Biochemist: The starting design is an antibody Fv with these chains: VH: QVQLQESGPGLVKPSETLSLTCTVSGFSVSDNNLHWVRQAPGKGLEWLGVIYNGKVAVYNTPFTSRLTISVDTSKNQFSLKLSSVTAADTAVYYCAREDSELLIHWGQGTLVTVSS VL: EIVLTQSPDFQSVTPKEKVTITCRASQSVEKGLHWYQQKPDQSPKLLIKHASELQSGIPSRFSGSGSGTDFTLTINSLEAEDAATYYCQQNLTVRYTFGQGTKLEIK

Its target is a cupin domain protein from Legionella: MKISLKHQTTEHSNAPSCKVSEHHLNDPMMDCAIAKISGRYPETRRVVNLQCNELVYVFQGEGKVVVNHMEHKLSAGDAVLIEAGEKYYWEGDMQLFISCRPAWSMEQHQLVD

Modelled complex:
């Protein structure tokens, strides 16, 4: 069993529009984070995960994800799986539970046009 | 001033590893997305893979078990290794630099023949 | 895998003709479809990006159209130097694919 309590998280801003609380479970196959989207993330262009799949659950708010130029409106209770190699951006006012498989790393997350 | 130049042996024996190097100038291998594309004689273009900023490679699905793309930042080079080659791997091999997700800058290509 | 199928495979053409080449994707690639020209013994050259945008330095006789799964490259008044093989290419995801090519020769 691996556990991370809410006070053990590390918080950062990927951008003003995307603030992340990371749970440090130290597992190479799976991770866990909470992201707060306020506006568009990234602010310009798009992002891609080159190696990991990103499972997302919207637990509060509403917005959209745009994957491969196709817009998908989202609200609390919705889930989306973004596969490795897909180019996307978030937009809205929402809080997301995010789990990546394998675990997310900065090197595999790229800003793309 | 952007230039790419492929180099390596023109002949490789079956079952061995094909190894090519792309020497670049006018940009850094560590700050660019760099691709390999091949073309069998009389055939079409086949995308092999890309390395992002000298760090993370993504391969075309049929090649994931045989292909390695890597960089040497000290020499400003990136390379391709393709293991367990057969005659089907005979092709002209191109390196290319991505610009805004488009393949704009290409090397001249180098022919590699797989034969006994 | 996203498969791109070009038509025709080969066409013999007369100078000044209007030439049309098609590319069909196995699934929607939206506007992520690009056209390249490859002359004999040369590297490929980008002609059209994002389905319809002319690359800098490419003559205006080249044009592209389409979205989703069906795309067209048009050469409005063929010149002898346009004898080449033409490829469509998709970049909807980070894994690119090319069409099989369309060879144009001068009659």
């Amino acid at each position: 069993m691996k556990i991370s309590l809410k006070h053990q998280t590390t918080e950062h801003s990927n951008a003003p529009s995307c603030k992340v609380s990371e749970h440090h479970l130290n597992d190479p196959m799976m991770d866990c984070a909470i992201a707060k989207i306020s506006g568009r993330y990234p602010e310009t262009r798009r992002v891609v995960n080159l190696q990991c799949n990103e499972l997302v659950y919207v637990f509060q708010g509403e917005g959209k994800v745009v994957v491969n130029h196709m817009e998908h409106k989202l609200s609390a209770g919705d889930a989306v799986l973004i596969e490795a190699g897909e180019k996307y951006y978030w937009e809205g006012d929402m809080q997301l539970f995010i789990s990546c498989r394998p675990a997310w790393s900065m090197e595999q997350h790229q800003l793309v046009d | 001033q952007v230039q790419l130049q492929e180099s390596g042996p023109g002949l490789v024996k079956p079952s061995e590893t094909l190894s090519l190097t792309c020497t670049v100038s006018g940009f850094s291998v560590s700050d660019n997305n760099l691709h390999w594309v091949r073309q069998a004689p009389g055939k079409g273009l086949e995308w092999l893979g890309v390395i992002y900023n000298g760090k993370v490679a993504v391969y075309n699905t049929p090649f994931t078990s045989r292909l390695t793309i890597s960089v040497d930042t000290s020499k400003n080079q990136f390379s391709l290794k393709l293991s367990s080659v057969t005659a089907a791997d005979t092709a002209v091999y191109y390196c290319a630099r991505e610009d805004s997700e488009l393949l704009i800058h290409w090397g001249q290509g180098t022919l590699v023949t797989v034969s006994s | 895998e996203i498969v791109l199928t070009q038509s025709p495979d080969f066409q013999s053409v007369t100078p000044k003709e209007k030439v049309t080449i098609t590319c069909r994707a196995s699934q929607s690639v939206e506007k992520g479809l690009h056209w390249y020209q490859q002359k004999p013994d040369q590297s490929p050259k980008l002609l059209i990006k994002h389905a319809s945008e002319l690359q800098s330095g490419i003559p205006s006789r080249f044009s592209g159209s389409g979205s989703g799964t069906d795309f067209t490259l048009t050469i409005n008044s063929l010149e002898a130097e346009d004898a080449a093989t033409y490829y469509c290419q998709q970049n909807l995801t980070v894994r690119y694919t090319f069409g099989q090519g369309t060879k144009l020769e001068i009659k």

How does the design sit on it?

Structural biologist: Every structure and outcome here is inferred from computational prediction, not measured. I mark heavy and light chain residues H: and L:, leave target residues unprefixed, and number sequentially along each chain.

In CDR-H2, H:Y52, H:V56 and H:V58 gather around L50, while H:N53 hydrogen-bonds to Q110. In CDR-H3, H:S100 hydrogen-bonds to D113 and H:E101 pairs with K87. On the light side, L:E30 rests against H69, L:L92 against N68, and L:V94 against V48, L50 and G85.

Biochemist: H:V56 lies against L50, Q51, E107 and Q108. Does H:V56Y confer improved recognition of the target?

Structural biologist: No, predicted recognition worsens. The variant has no reliable pose, so I can only infer that the ring is too bulky for valine's place. Valine stays.

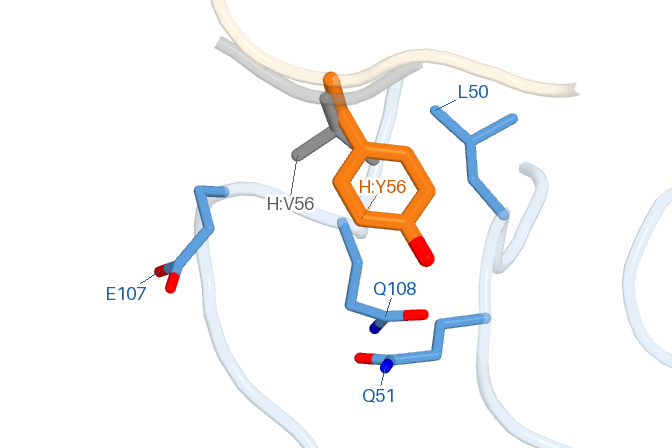
H:V56Y near L50, Q51, E107 and Q108, with the old side chain gray, the new one orange and target residues blue. In every panel, a dashed line is a polar contact in that particular model; the text goes by what most predictions agree on, which may be fewer bonds.

Biochemist: H:E101 forms a salt bridge with K87 and touches D113, hydrogen-bonding to its backbone despite their like charges. Would you keep H:E101Y or drop it?

Structural biologist: Drop it; predicted binding suffers. Tyrosine's placement is uncertain, but a neutral side chain cannot supply the salt bridge, which probably outweighs any relief from repulsion.

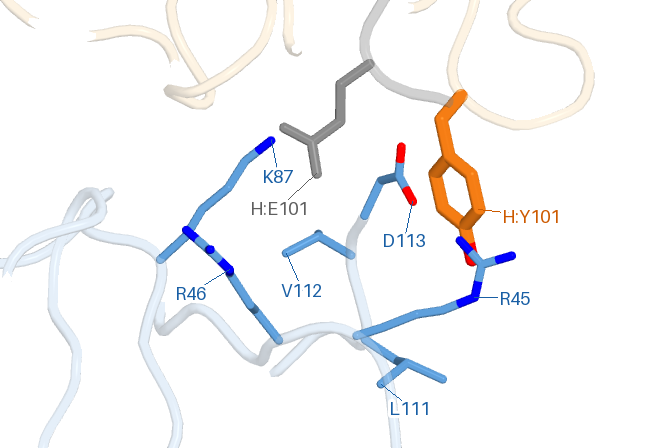
H:E101Y with R45, R46, K87, V112 and D113.

Biochemist: L:E30, in CDR-L1, contacts H69. How does L:E30F stack up against the running best, still the starting design?

Structural biologist: Ahead of it in predicted binding, so it becomes the running best. Phenylalanine also contacts H69. Either the ring suits histidine or shedding the glutamate helps; this variant cannot separate the two.

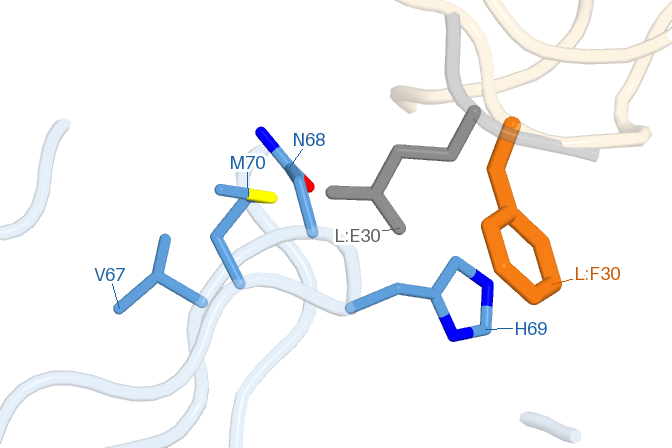
L:E30F beside V67, N68, H69 and M70.

Biochemist: H:Y52 leans on L50 and Q110. Is H:Y52Q going to bind the target worse?

Structural biologist: Yes, far worse in the prediction, so tyrosine stays. No dependable pose emerges. Flexible, polar glutamine is probably a poor substitute for a broad ring against leucine.

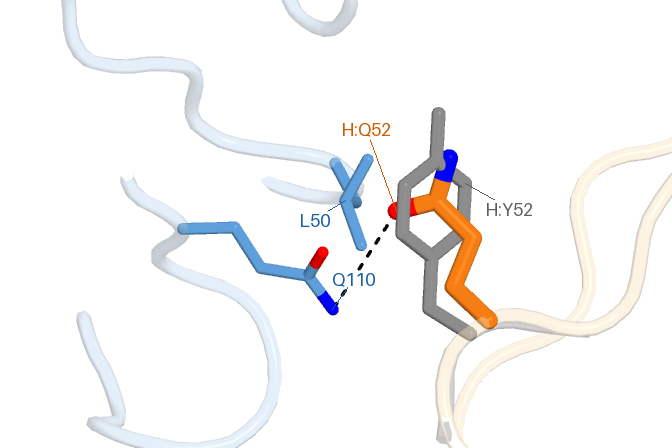
H:Y52Q next to L50 and Q110.

Biochemist: Back to H:V56, among L50, Q51, E107 and Q108. True or false: H:V56I binds less tightly than the running best.

Structural biologist: False; modelled binding is roughly equal, and valine remains. Isoleucine meets the same residues. Both side chains are nonpolar and branch at the beta carbon, which may make them interchangeable here.

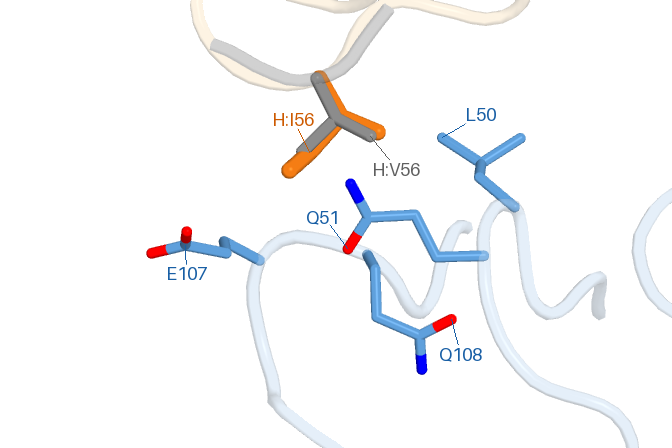
H:V56I among L50, Q51, E107 and Q108.

Biochemist: That valine's neighbours include the acidic E107. What is the expected binding outcome of H:V56R?

Structural biologist: Probably greatly diminished binding, so it is dropped. There is no trustworthy pose to inspect. A long, charged side chain may fit badly beside L50, even with an opposite charge nearby.

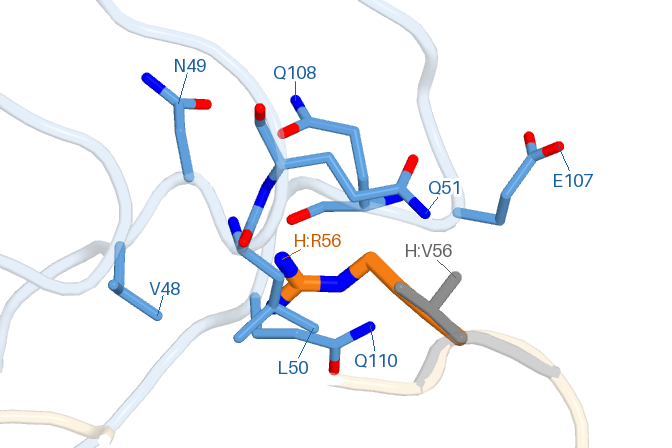
H:V56R laid onto the earlier design's pose, near L50, Q51, E107, Q108 and Q110.

Biochemist: Does H:V56M, replacing the same valine beside L50 and Q51, improve recognition?

Structural biologist: No, computed recognition worsens, and valine stays. Methionine still reaches L50, Q51, E107 and Q108, so the contacts don't explain it. Perhaps a flexible chain costs more to hold in place than a compact, branched one.

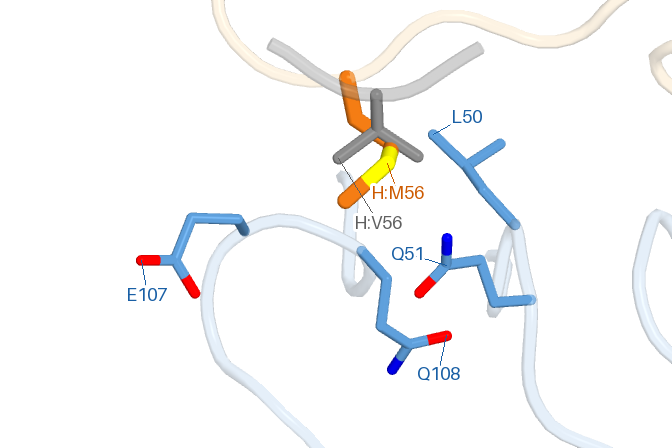
H:V56M with L50, Q51, E107 and Q108.

Biochemist: L:T93, in CDR-L3, only grazes N68, G85 and K87. Would you keep L:T93L or drop it?

Structural biologist: Drop it; binding is expected to suffer. Leucine grazes the same residues, and H:K55 gains contact with E107. However, L:V94 loses its contact with V48 and its backbone hydrogen bond to G85, suggesting that threonine helps position its neighbour.

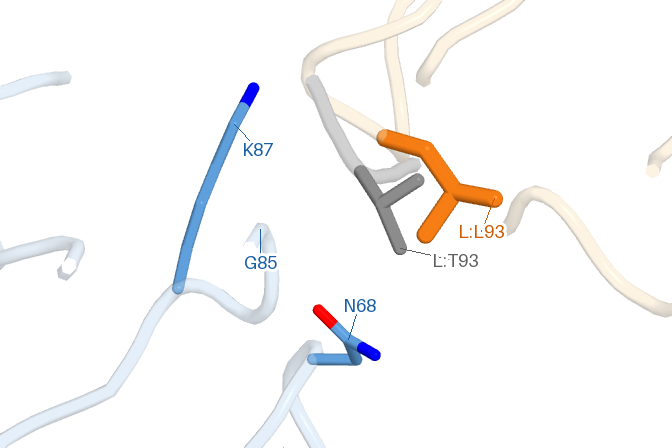
L:T93L near N68, G85 and K87.

Biochemist: H:E101 pairs with K87 and bonds to the backbone of D113, close to that residue's negative charge. How does H:E101R compare with the running best?

Structural biologist: Far behind it on predicted binding, so glutamate stays. The pose is unresolved, but reversing the charge would plausibly turn attraction to K87 into repulsion. Together with the tyrosine variant, this suggests that pairing with K87 matters more than accommodating D113.

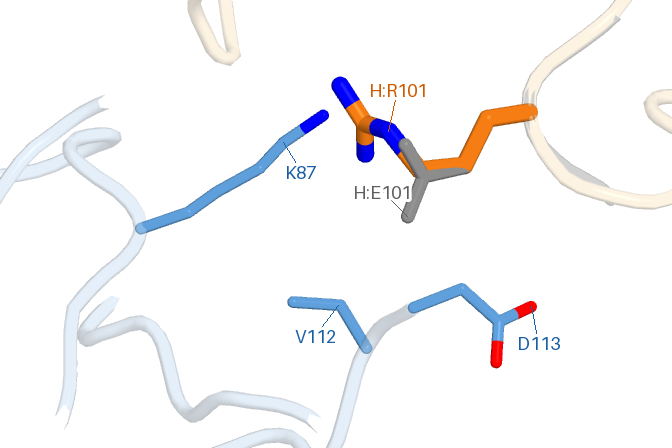
H:E101R laid onto the earlier design's pose, with K87, V112 and D113.

Biochemist: H:Y52 has its ring against L50 and Q110. Is H:Y52W going to bind worse?

Structural biologist: No, it is predicted to bind better, and joins L:E30F in the running best. Tryptophan keeps both contacts and also reaches V112. Its larger ring probably covers more of this nonpolar patch.

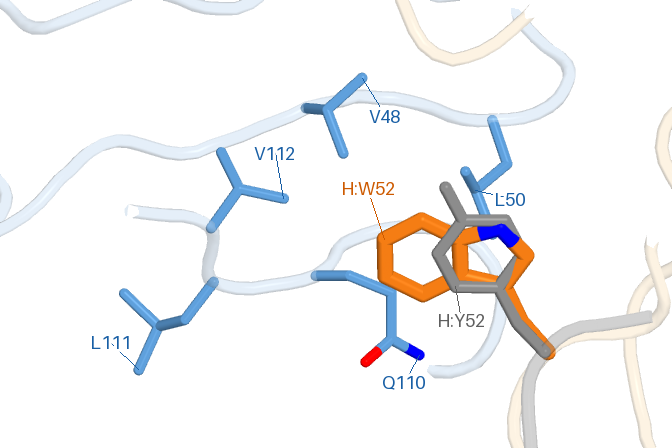
H:Y52W with V48, L50, Q110, L111 and V112.

Biochemist: L:G32, in CDR-L1, makes no consistent contact with the target. True or false: L:G32D binds less tightly than the running best.

Structural biologist: False; it is predicted to bind much more tightly, and the mutation is carried forward. Aspartate hydrogen-bonds to H69. The likely gain comes from offering histidine a polar partner where glycine has no side chain to offer.

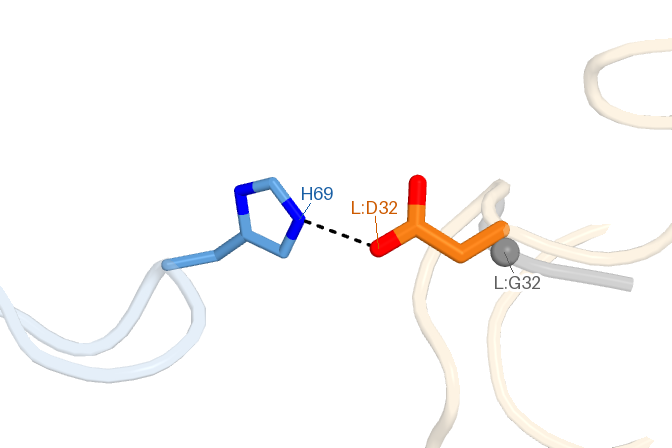
L:G32D beside H69.

Biochemist: L:N91, in CDR-L3, hydrogen-bonds to K87 through its own backbone. What is the expected outcome of L:N91V?

Structural biologist: Probably diminished binding, so asparagine stays. The backbone bond survives and L:L92 adds another to K87. But H:E101 loses its contact with V112 and its bond to the D113 backbone, along with the close like charge. Asparagine may help hold CDR-H3 in position.

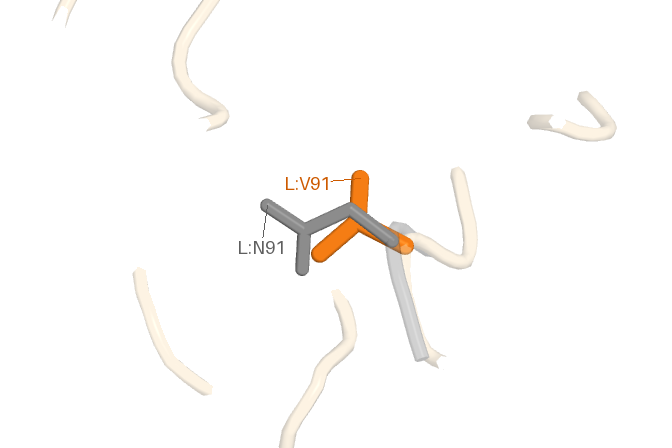
L:N91V, with no target residue close enough to be drawn.

Biochemist: H:W52 now covers L50, Q110 and V112. Does H:W52R confer improved recognition?

Structural biologist: No, predicted recognition worsens sharply, and tryptophan stays. Arginine touches L50 and Q110, even hydrogen-bonding to the latter, but misses V112. H:E101 also loses V112, and L:F30 loses a contact with M70. A hydrogen bond apparently cannot repay the loss of an aromatic surface.

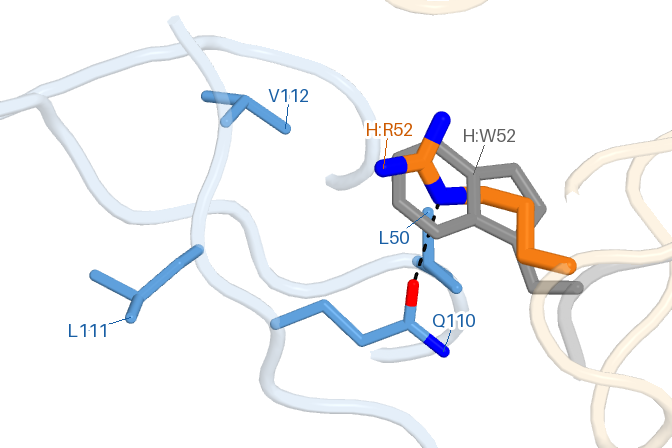
H:W52R near L50, Q110, L111 and V112.

Biochemist: L:R95, in CDR-L3, just brushes A84. Would you keep L:R95V or drop it?

Structural biologist: Either way; computed binding hardly shifts, and the running best retains arginine. Valine has no persistent target contact, so the brush with A84 probably contributes little.

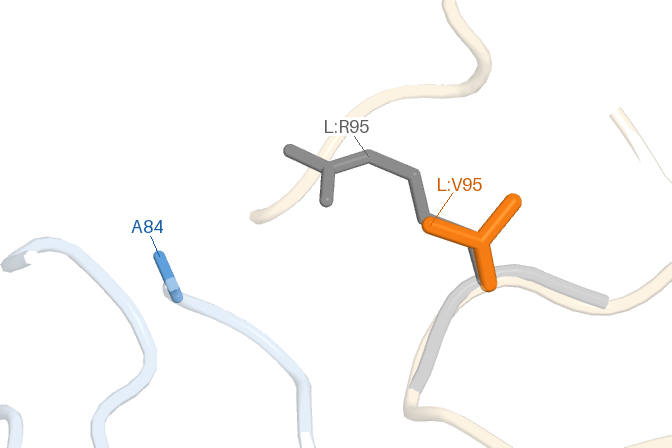
L:R95V near A84.

Biochemist: Return to L:N91 and its backbone bond to K87. How does L:N91W stack up against the running best?

Structural biologist: Behind it in modelled binding, so it is set aside. The backbone bond persists and L:D32 gains packing against H69, but H:E101 again loses V112. That shared loss suggests both hydrophobic replacements disturb the heavy chain's fit.

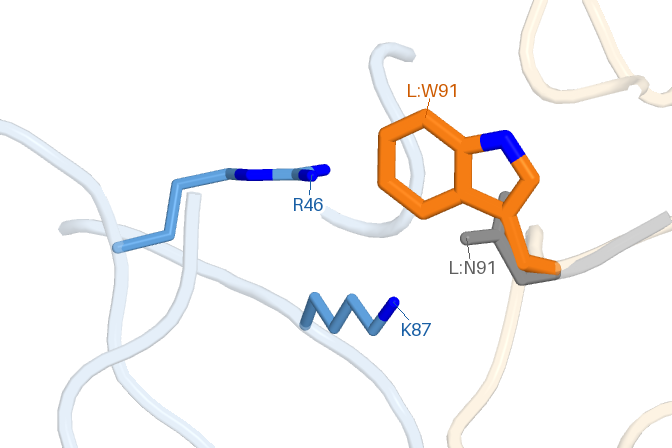
L:N91W with R46 and K87.

Biochemist: L:F30 rests on H69 and M70. Is L:F30S going to bind worse?

Structural biologist: No, about equally in the prediction, and phenylalanine is retained. Serine keeps H69 and gives up M70. The ring therefore looks dispensable, at least with L:D32 present, and the earlier gain may owe more to removing glutamate.

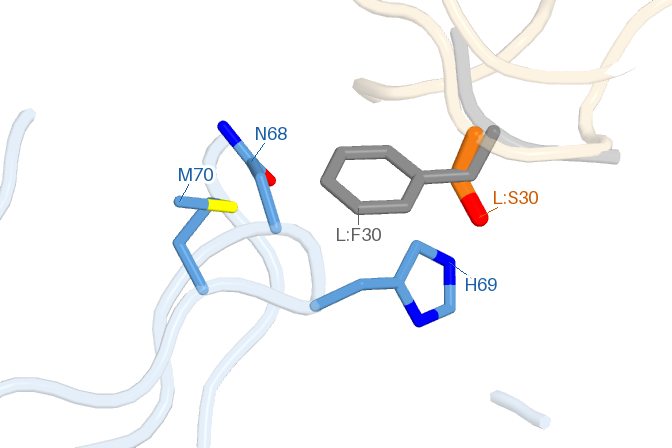
L:F30S beside N68, H69 and M70.

Biochemist: H:N53, in CDR-H2, now makes only glancing contact with Q110. True or false: H:N53K binds less tightly than the running best.

Structural biologist: False; predicted binding is roughly equal, so asparagine remains. Lysine likewise only skims Q110, and probably neither side chain contributes much.

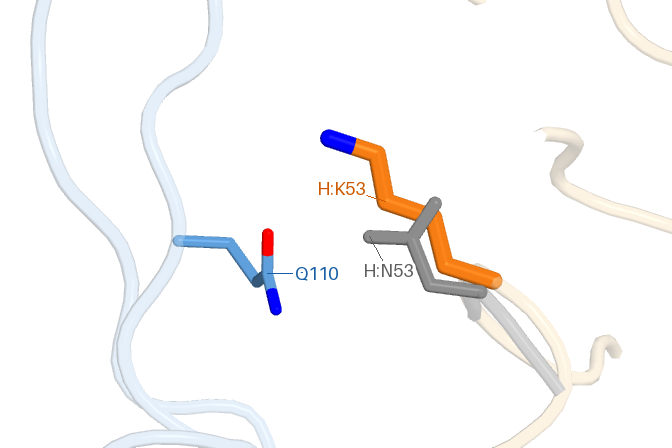
H:N53K next to Q110.

Biochemist: H:V56 still sits against L50, Q51, E107 and Q108. What binding outcome do you expect from H:V56P?

Structural biologist: Probably much weaker binding, so valine stays. The variant cannot be placed with confidence. Proline is compact and nonpolar, but it restricts the backbone and lacks an amide hydrogen, so it may distort CDR-H2.

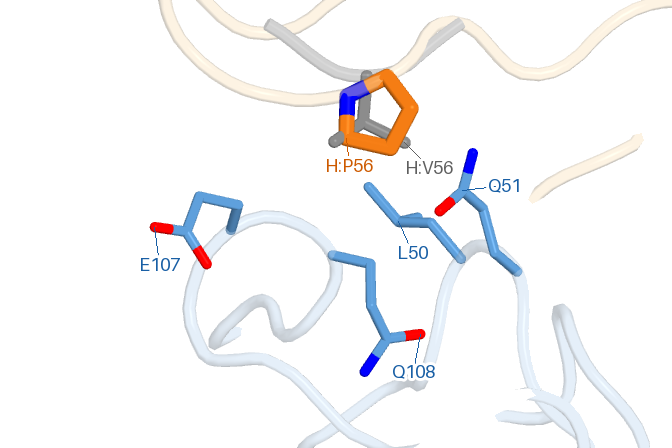
H:V56P among L50, Q51, E107 and Q108.

Biochemist: Which design is best overall?

Structural biologist: The one carrying L:E30F + H:Y52W + L:G32D. It has a confidently modelled interface and is predicted to bind far better than the start.

Its sequences are: VH: QVQLQESGPGLVKPSETLSLTCTVSGFSVSDNNLHWVRQAPGKGLEWLGVIWNGKVAVYNTPFTSRLTISVDTSKNQFSLKLSSVTAADTAVYYCAREDSELLIHWGQGTLVTVSS VL: EIVLTQSPDFQSVTPKEKVTITCRASQSVFKDLHWYQQKPDQSPKLLIKHASELQSGIPSRFSGSGSGTDFTLTINSLEAEDAATYYCQQNLTVRYTFGQGTKLEIK

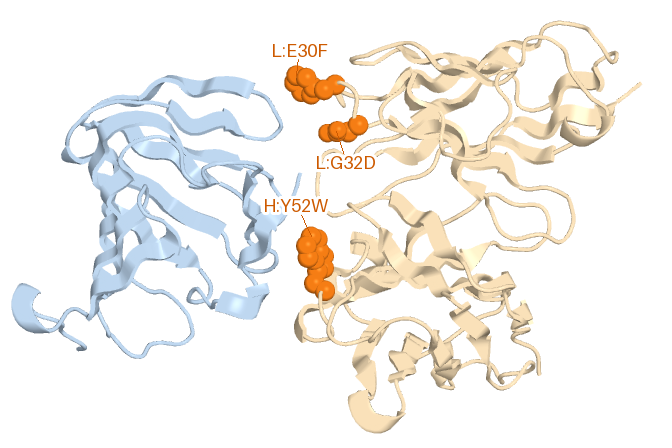
The whole final complex, with the target pale blue, the binder pale orange and the side chains of L:E30F + H:Y52W + L:G32D as orange spheres.

Biochemist: So what does this target want from a binder?

Structural biologist: The predictions favor a large aromatic side chain at H:52, spanning L50, Q110 and V112, with a beta-branched nonpolar one, valine or isoleucine, at H:56. They favor acids with specific partners: glutamate at H:101 for K87 and aspartate at L:32 for H69. At L:30, a neutral residue appears preferable to glutamate. H:V58, L:L92 and L:V94 also line the interface, though no variant tests them, while H:53 and L:95 each tolerate the substitution tried.

The predictions disfavor long polar side chains at H:52, anything bulky, long or backbone-restricting at H:56, and removing or reversing the charge at H:101. They also argue against hydrophobic replacements for L:N91 and L:T93, whose small polar side chains seem to support contacts made by other binder residues.